# Fitting a nanobody to a four-helix bundle

The starting design is a 124-residue nanobody that sits against the helices and loops of a PA2169 family four-helix-bundle protein from Cyclobacteriaceae. Every structure and binding effect described here is computed, not measured.

Target: MTHLEELTSTLNDLVLINNDRIEGYQNAIDSLEVQDADLKMLFAKMISNSRDHVSVLGDLILKAGGEIEEGTTASGKIFRSWMSIKSLFSGSDRTSILESCEGGEDAALKAYDMALSSDVEMNVGVRQALMDQRVSLSGDHNQVKKMRDLNKTLA

Starting nanobody: QVQLQESGGGLVQAGDSLRLSCAASGRTFSIANMGWFRQAPGKEREFVAGINWVFDITHYADFVKGRFTISRDNVKNTVYLQMNSLKPEDTAVYYCAAGRRLKGISSVDDVDYWGQGTQVTVSS

The two are predicted to dock like this:
């Protein structure tokens, strides 16, 4: 296995994680009601951020001579936090939706931490791109957590 | 670079329970998934159960129907397969498997490392 093949495999794992995130937030939007416009806007921003991440990762994969993988990690039935959102119907508790999203954000951050701590060779530009995406995800995670915590205190 | 060692197989009777263990050694920090496959005589190797090391998520083949449970011990780098309510159809060589990719292991193509296998025989 070449160093470039290890790199493209690592980058594609992050593509799939971002695709999981896009699907999860879309499911969350589909589960929300009209009065939850604030959450719909927040989740739409999260989707937009992950699409930008996938675009950057795709460029890096192509430059390394790899192919961009499609789909999600759902083929392995692994990303349970995001998949549990599908079982929520309209009128579901906002706190429950935010808890599921916060769990999915934890999983995304763990995936980036695993990639950045791996022994896979990355040039400075690749490493910087992953660090930048991790920072963006950390900020997104904090927003979801704060919204969840605010909803809990309104009881 | 990663070595997988199974133990716990044997001969049991239908309805019995058995616990398989798999210890991972070597470059274990690179493993994202561990799991179990099985191969009955004359059949292809098939997925049984998997556990994602990063997300702490388990998944099972449909035929398990809640009879088997996969778990792990982070300190010992060991995974377990608790097999309850065993049936003669469960007779097979059980293989420990590990994968490097985050998307998990659900087919033989997803597996990067295999153990040697341990025989489970369930008599009626």
């Amino acid at each position: 296995m070449t160093h470039l093949e290890e790199l493209t495999s690592t980058l594609n794992d992050l593509v799939l994680i971002n695709n999981d995130r896009i699907e999860g937030y879309q499911n969350a939007i589909d589960s929300l009601e009209v009065q939850d416009a604030d959450l719909k806007m927040l989740f739409a921003k999260m989707i937009s951020n992950s699409r930008d991440h996938v675009s950057v990762l795709g460029d890096l994969i192509l430059k390394a001579g790899g192919e961009i993988e499609e789909g999600t990690t759902a083929s392995g039935k692994i990303f349970r936090s995001w998949m549990s959102i599908k079982s929520l119907f309209s009128g579901s508790d906002r706190t429950s939706i935010l808890e599921s999203c916060e769990g999915g954000e934890d999983a995304a951050l763990k995936a980036y931490d695993m990639a950045l701590s791996s022994d896979v060779e990355m040039n400075v530009g690749v490493r910087q791109a992953l660090m930048d995406q991790r920072v963006s995800l950390s900020g997104d995670h904090n927003q979801v957590k704060k919204m969840r915590d605010l909803n809990k205190t309104l009881a | 670079q990663v070595q997988l060692q199974e133990s716990g197989g044997g001969l049991v009777q239908a309805g019995d329970s058995l616990r398989l263990s798999c210890a991972a050694s070597g470059r274990t920090f690179s493993i994202a998934n561990m799991g179990w496959f099985r191969q009955a005589p004359g059949k292809e190797r098939e997925f049984v159960a998997g556990i994602n090391w990063v997300f702490d998520i388990t998944h099972y083949a449909d035929f398990v129907k809640g009879r088997f449970t996969i778990s792990r011990d982070n300190v010992k780098n060991t995974v377990y397969l608790q097999m309850n309510s065993l049936k003669p159809e469960d007779t097979a060589v059980y293989y420990c498997a590990a994968g490097r990719r985050l998307k998990g292991i659900s087919s033989v193509d997803d597996v990067d490392y295999w153990g040697q296998g341990t025989q489970v025989t369930v008599s009626s």

Numbering runs sequentially along each chain, without an antibody scheme. In the binder's CDR1 loop, Arg27 forms a salt bridge with target Asp119. CDR2 lays Val54, Phe55 and Ile57 on a largely nonpolar patch. In CDR3, Arg101 and Leu102 both hold target Asp13, while Lys103 rests on target Leu16 and Thr73.

## 1. Val54→Tyr, Phe55→Met, His59→Arg

Binder Val54 lies against target Lys110 and Met114, Phe55 against Ile17, Ile78, Phe79 and Ala107, and His59 grazes Gly76 and Lys77. What verdict would you give these replacements?

Unfavourable; predicted binding goes down. Tyr54 adds target Ala107 and Arg59 brushes Lys77, but Met55 touches only Trp82 and Ala107. Losing the ring's broad packing may be the cost.

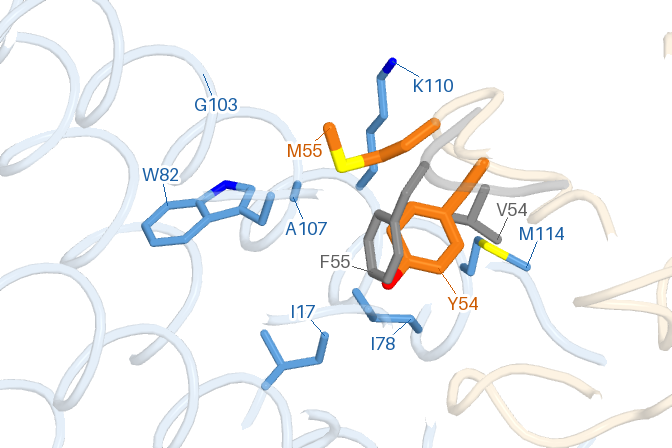
Phe55→Met and Val54→Tyr, with old side chains gray and new ones orange, near target Ile17, Trp82 and Ala107 in blue. These views use one predicted model apiece and draw its polar contacts as dashes; a bond that most other predictions lack is treated as absent in the text.

## 2. Ser30→Arg, Trp53→Val, Ile57→Thr

Binder Ser30 and Trp53 have no lasting contact, while Ile57 leans on target Ile78 and Arg80. Is binding lost in this step?

No, the prediction is a gain, and all three replacements carry forward. Arg30 bridges to target Glu6 and Asp119, while Val53 and Thr57 find no regular partner. The new charge pairs are the likeliest reason, though this step cannot isolate them.

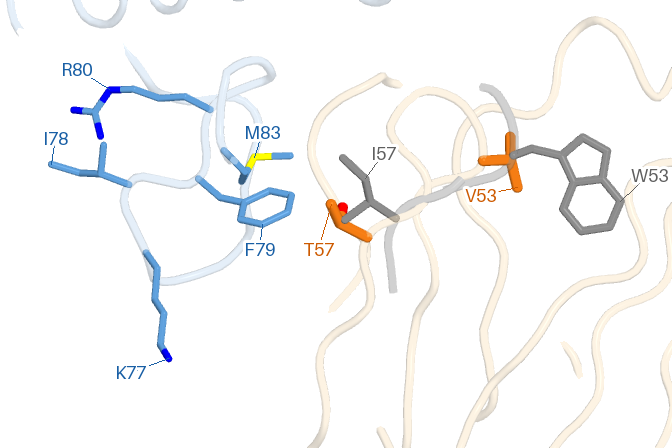
Ile57→Thr and Trp53→Val, with target Ile78, Phe79 and Arg80.

## 3. Phe29→Gly, Leu102→Pro, Gly104→Asp

Binder Phe29 rests on target Asp119, and Gly104 skims Ala74 and Ser75. Leu102 contacts target Asp13, Ile17 and Ala111, its backbone hydrogen-bonding to Asp13. Does this variant outperform the best design so far?

No, it is predicted to bind far worse, and no reliable placement emerges. Proline lacks a backbone NH and may break that hydrogen bond, though the other replacements could contribute.

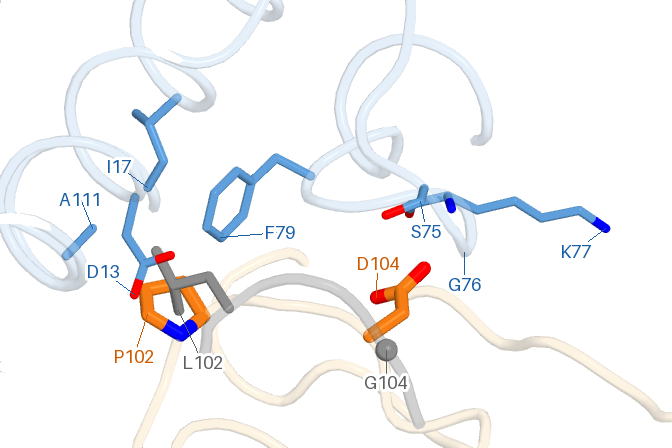
Leu102→Pro and Gly104→Asp, with target Asp13, Ile17 and Ser75.

## 4. Arg30→Leu, Thr57→Val, Arg101→Tyr

Binder Arg30 pairs with target Glu6 and Asp119, and Thr57 has no steady partner. Arg101 pairs with target Asp13 and Glu69 and touches Ser9. Does this step leave binding intact?

No, it severely impairs predicted binding, leaving the pose uncertain. Removing two positive charges from opposite an acidic surface is a plausible cause.

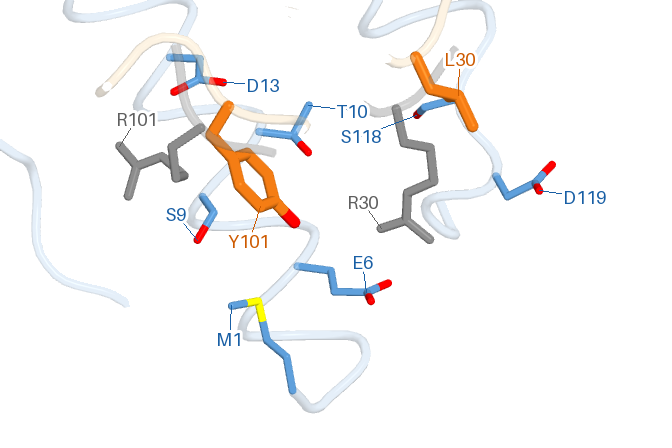
Arg101→Tyr and Arg30→Leu, with target Glu6, Asp13 and Asp119.

## 5. Val54→Gln, Phe55→Val, Arg100→Met

Binder Val54 touches target Met114, Phe55 covers Ile17 and Ala107, and Arg100 bridges to Glu6. How would you judge these replacements?

Strongly unfavourable; computed binding falls steeply, with no trustworthy pose. Valine may be too short to fill the ring's space, and methionine cannot keep the salt bridge.

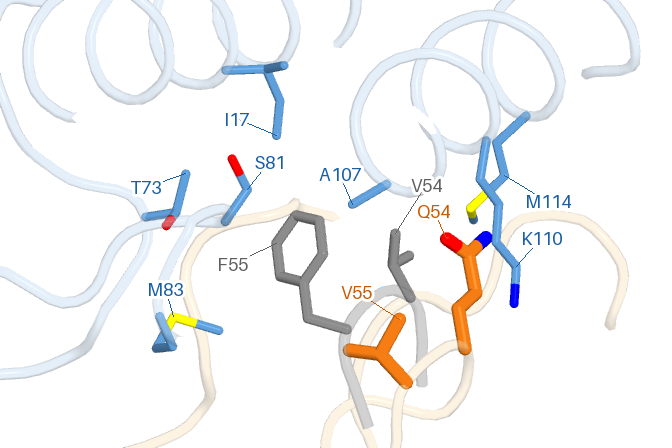
Phe55→Val and Val54→Gln laid onto the earlier pose, with target Ile17, Ala107 and Met114.

## 6. Arg100→Tyr, Leu102→Asn, Lys103→Gln

In CDR3, Arg100 pairs with target Glu6, Leu102 sits among Asp13, Ile17 and Ala111, and Lys103 meets Thr73. Is binding lost here?

Yes, predicted binding declines sharply, and the nanobody's position is unresolved. The loop gives up two charges and a hydrophobic side chain at once, and any of these may matter.

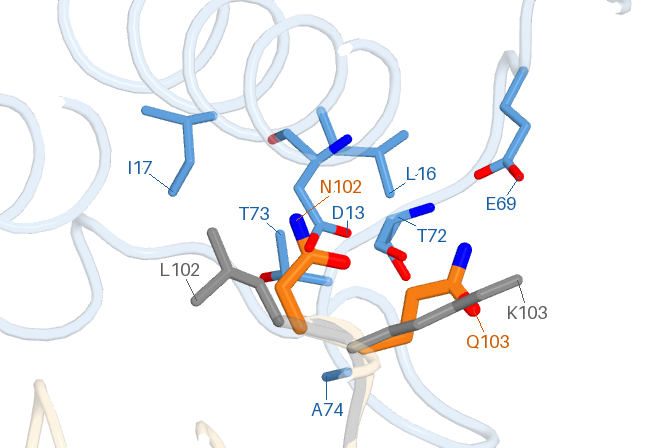
Leu102→Asn and Lys103→Gln laid onto the earlier pose, with target Asp13, Ile17 and Thr73.

## 7. Arg30→Thr, Thr57→Ile, Arg100→Ala

Binder Arg30 and Arg100 both pair with target Glu6, Arg30 also reaches Asp119, and Thr57 holds nothing steadily. Would you say this variant beats the best design so far?

It does not; it is predicted to underperform. Ile57 regains target Ile78, but Thr30 only grazes Met114, and Ala100 only Asp13. The added packing apparently cannot repay the lost salt bridges.

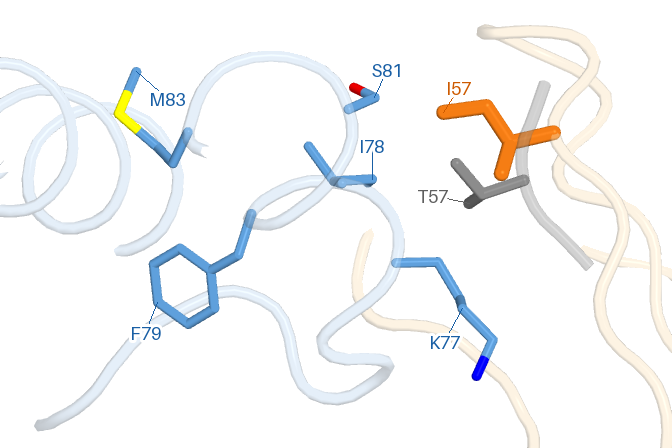
Thr57→Ile, with target Lys77, Ile78 and Phe79.

## 8. Phe29→Ala, Arg101→Ser, Ser106→Tyr

Binder Phe29 lies on target Asp119, Arg101 bridges to Asp13 and Glu69, and Ser106 has no consistent contact. Does binding survive intact?

No, modelled binding is greatly weakened, with no dependable pose. Serine has neither arginine's reach nor its charge, which makes position 101 a reasonable suspect.

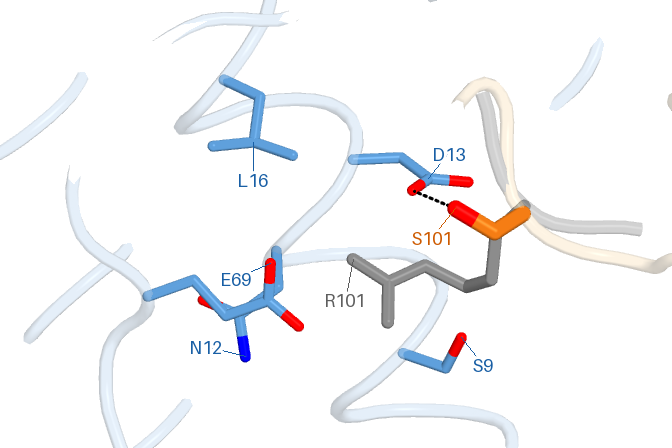
Arg101→Ser, with target Ser9, Asp13 and Glu69.

## 9. Phe55→Gly, Thr57→Asn, Arg101→Phe

Binder Phe55 covers target Ile17 and Ala107, Thr57 lacks a regular partner, and Arg101 holds Asp13 and Glu69. What is your verdict?

Very unfavourable; predicted binding drops far, and the complex takes no clear arrangement. Glycine offers no side chain for packing and phenylalanine no charge for the acids, so two anchors probably suffer together.

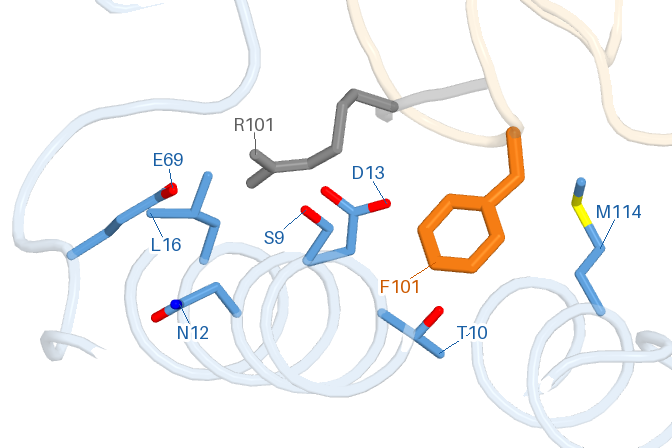
Arg101→Phe laid onto the earlier pose, with target Ser9, Asp13 and Glu69.

## 10. Arg30→Tyr

Binder Arg30 forms salt bridges with target Glu6 and Asp119. Is binding lost when it alone is replaced?

Yes, computed binding declines greatly. Tyr30 settles against target Ser118 and Asp119, both salt bridges vanish, and the pose shifts. This isolates position 30 and suggests that packing is a poor substitute for charge there.

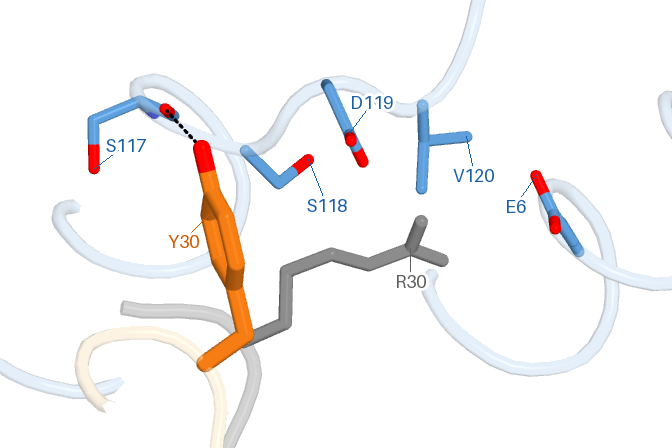
Arg30→Tyr, with target Glu6, Ser118 and Asp119.

## 11. Phe29→Asp, Arg101→Gln, Lys103→Tyr

Binder Phe29 touches target Asp119, Arg101 pairs with Asp13 and Glu69, and Lys103 rests on Thr73. Does this variant outperform the best design so far?

No, its predicted binding falls far short, without a convincing pose. Two positive charges go and an acid arrives near target Asp119, probably spoiling the electrostatic match.

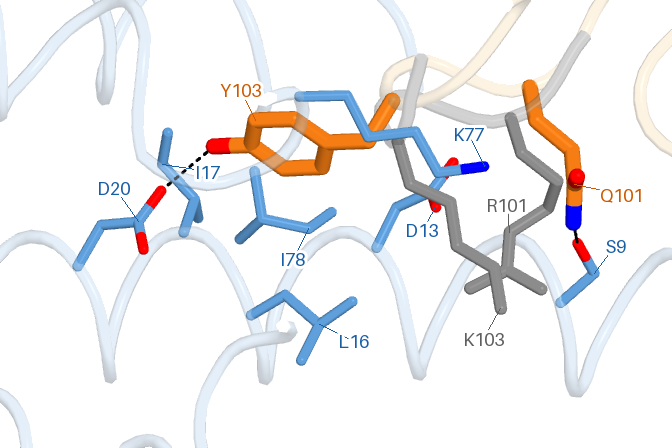
Lys103→Tyr and Arg101→Gln, with target Asp13, Leu16 and Asp20.

## 12. Leu102→Met

Binder Leu102 nestles against target Asp13, Ile17 and Ala111, with its backbone bonded to Asp13. Does methionine leave binding intact?

Yes, predicted binding is essentially untouched, and leucine stays. Met102 keeps those contacts and adds target Met114, while binder Val54 picks up Ala111. Either hydrophobic side chain seems to serve, and the extra contacts bring no evident benefit.

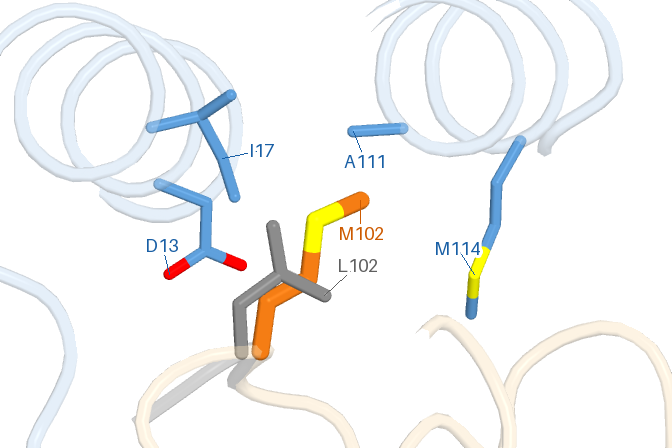
Leu102→Met, with target Asp13, Ile17, Ala111 and Met114.

## 13. Phe55→Tyr

Binder Phe55 lies on target Ile17 and Ala107. What verdict would you give an added hydroxyl?

Favourable; predicted binding goes up, and Tyr55 carries forward. It keeps both contacts and hydrogen-bonds to target Asp20. The pose shifts, bringing binder Asn52, Val54 and His59 against target Phe79, Ala107 and Ile78, respectively. Tyrosine probably suits this spot because the nonpolar patch has an acid at its edge.

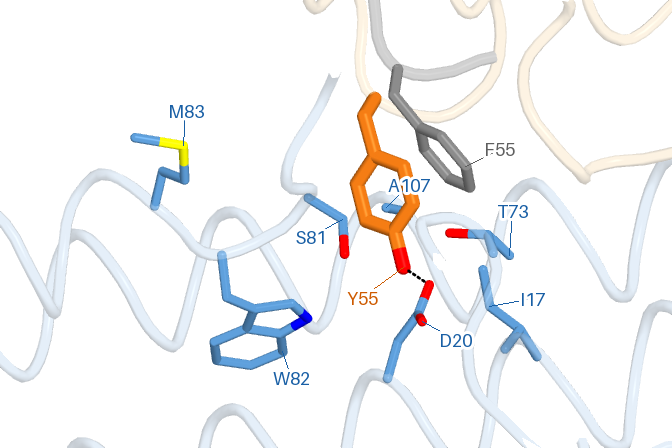
Phe55→Tyr, with target Ile17, Asp20 and Ala107.

## 14. Ile31→Thr, Val53→Arg, Tyr55→Phe

Binder Ile31 grazes target Met114, Val53 makes a backbone hydrogen bond to Lys110, and Tyr55 bonds to Asp20. Is binding lost in this step?

Yes, predicted binding declines heavily, and no credible pose remains. Phenylalanine gives up the bond to target Asp20, but earlier designs dock without it. Repulsion between binder Arg53 and target Lys110 may add to the damage.

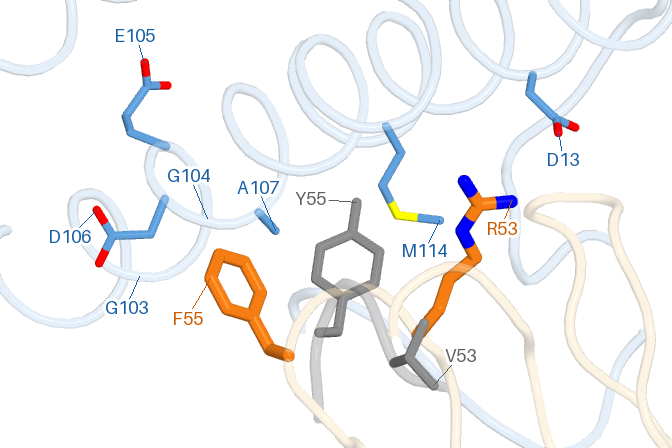
Tyr55→Phe and Val53→Arg laid onto the earlier pose, with target Asp106, Ala107 and Met114.

## 15. Ile51→Phe, Asp109→Arg, Asp110→Glu

Binder Ile51 and Asp109 make no lasting contact, while Asp110 bridges to target Lys77. Does this variant outperform the best design so far?

It does in the prediction, and all three replacements are kept. Phe51 merely brushes target Phe79, and Arg109 and Glu110 hold nothing steadily. Elsewhere, binder Leu102 gains target Thr73 and Ser106 gains Ile78, while Arg101 leaves Ser9. Binder Arg72 also no longer sits near the like-charged target Lys110. The replaced residues' own contacts do not explain the gain, which may be indirect.

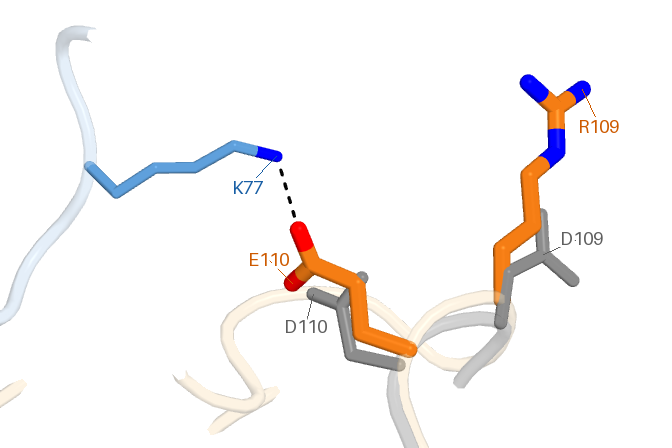
Asp110→Glu and Asp109→Arg, with target Lys77.

## What this target wants

The best design overall comes from step 15 and carries Ser30→Arg, Ile51→Phe, Trp53→Val, Phe55→Tyr, Ile57→Thr, Asp109→Arg and Asp110→Glu. It is predicted to bind far better than the start, with moderate confidence in the modelled interface.

Final nanobody: QVQLQESGGGLVQAGDSLRLSCAASGRTFRIANMGWFRQAPGKEREFVAGFNVVYDTTHYADFVKGRFTISRDNVKNTVYLQMNSLKPEDTAVYYCAAGRRLKGISSVREVDYWGQGTQVTVSS

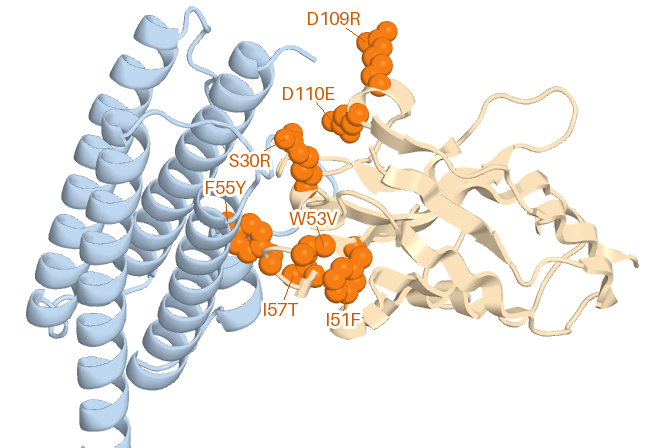
The final complex, with the target pale blue, the binder pale orange and side chains that differ from the start as orange spheres.

The predictions favour positive charge facing the target's acids: binder Arg27 at Asp119, Arg30 at Glu6 and Asp119, Arg101 at Asp13 and Glu69, and Lys103 at Glu69. Only Arg30 is tested alone, but every variant that replaces Arg101 fares far worse.

They also favour nonpolar packing around target Ile17, backed by hydrogen bonds. Binder position 55 does best with tyrosine, which reaches target Asp20, and position 102 takes leucine or methionine, its backbone bonded to target Asp13.

They disfavour neutralising binder Arg30 and, on the weaker evidence of combined replacements, removing the CDR3 positive charges, losing the rings at 29 or 55, placing arginine at 53, or putting proline or asparagine at 102.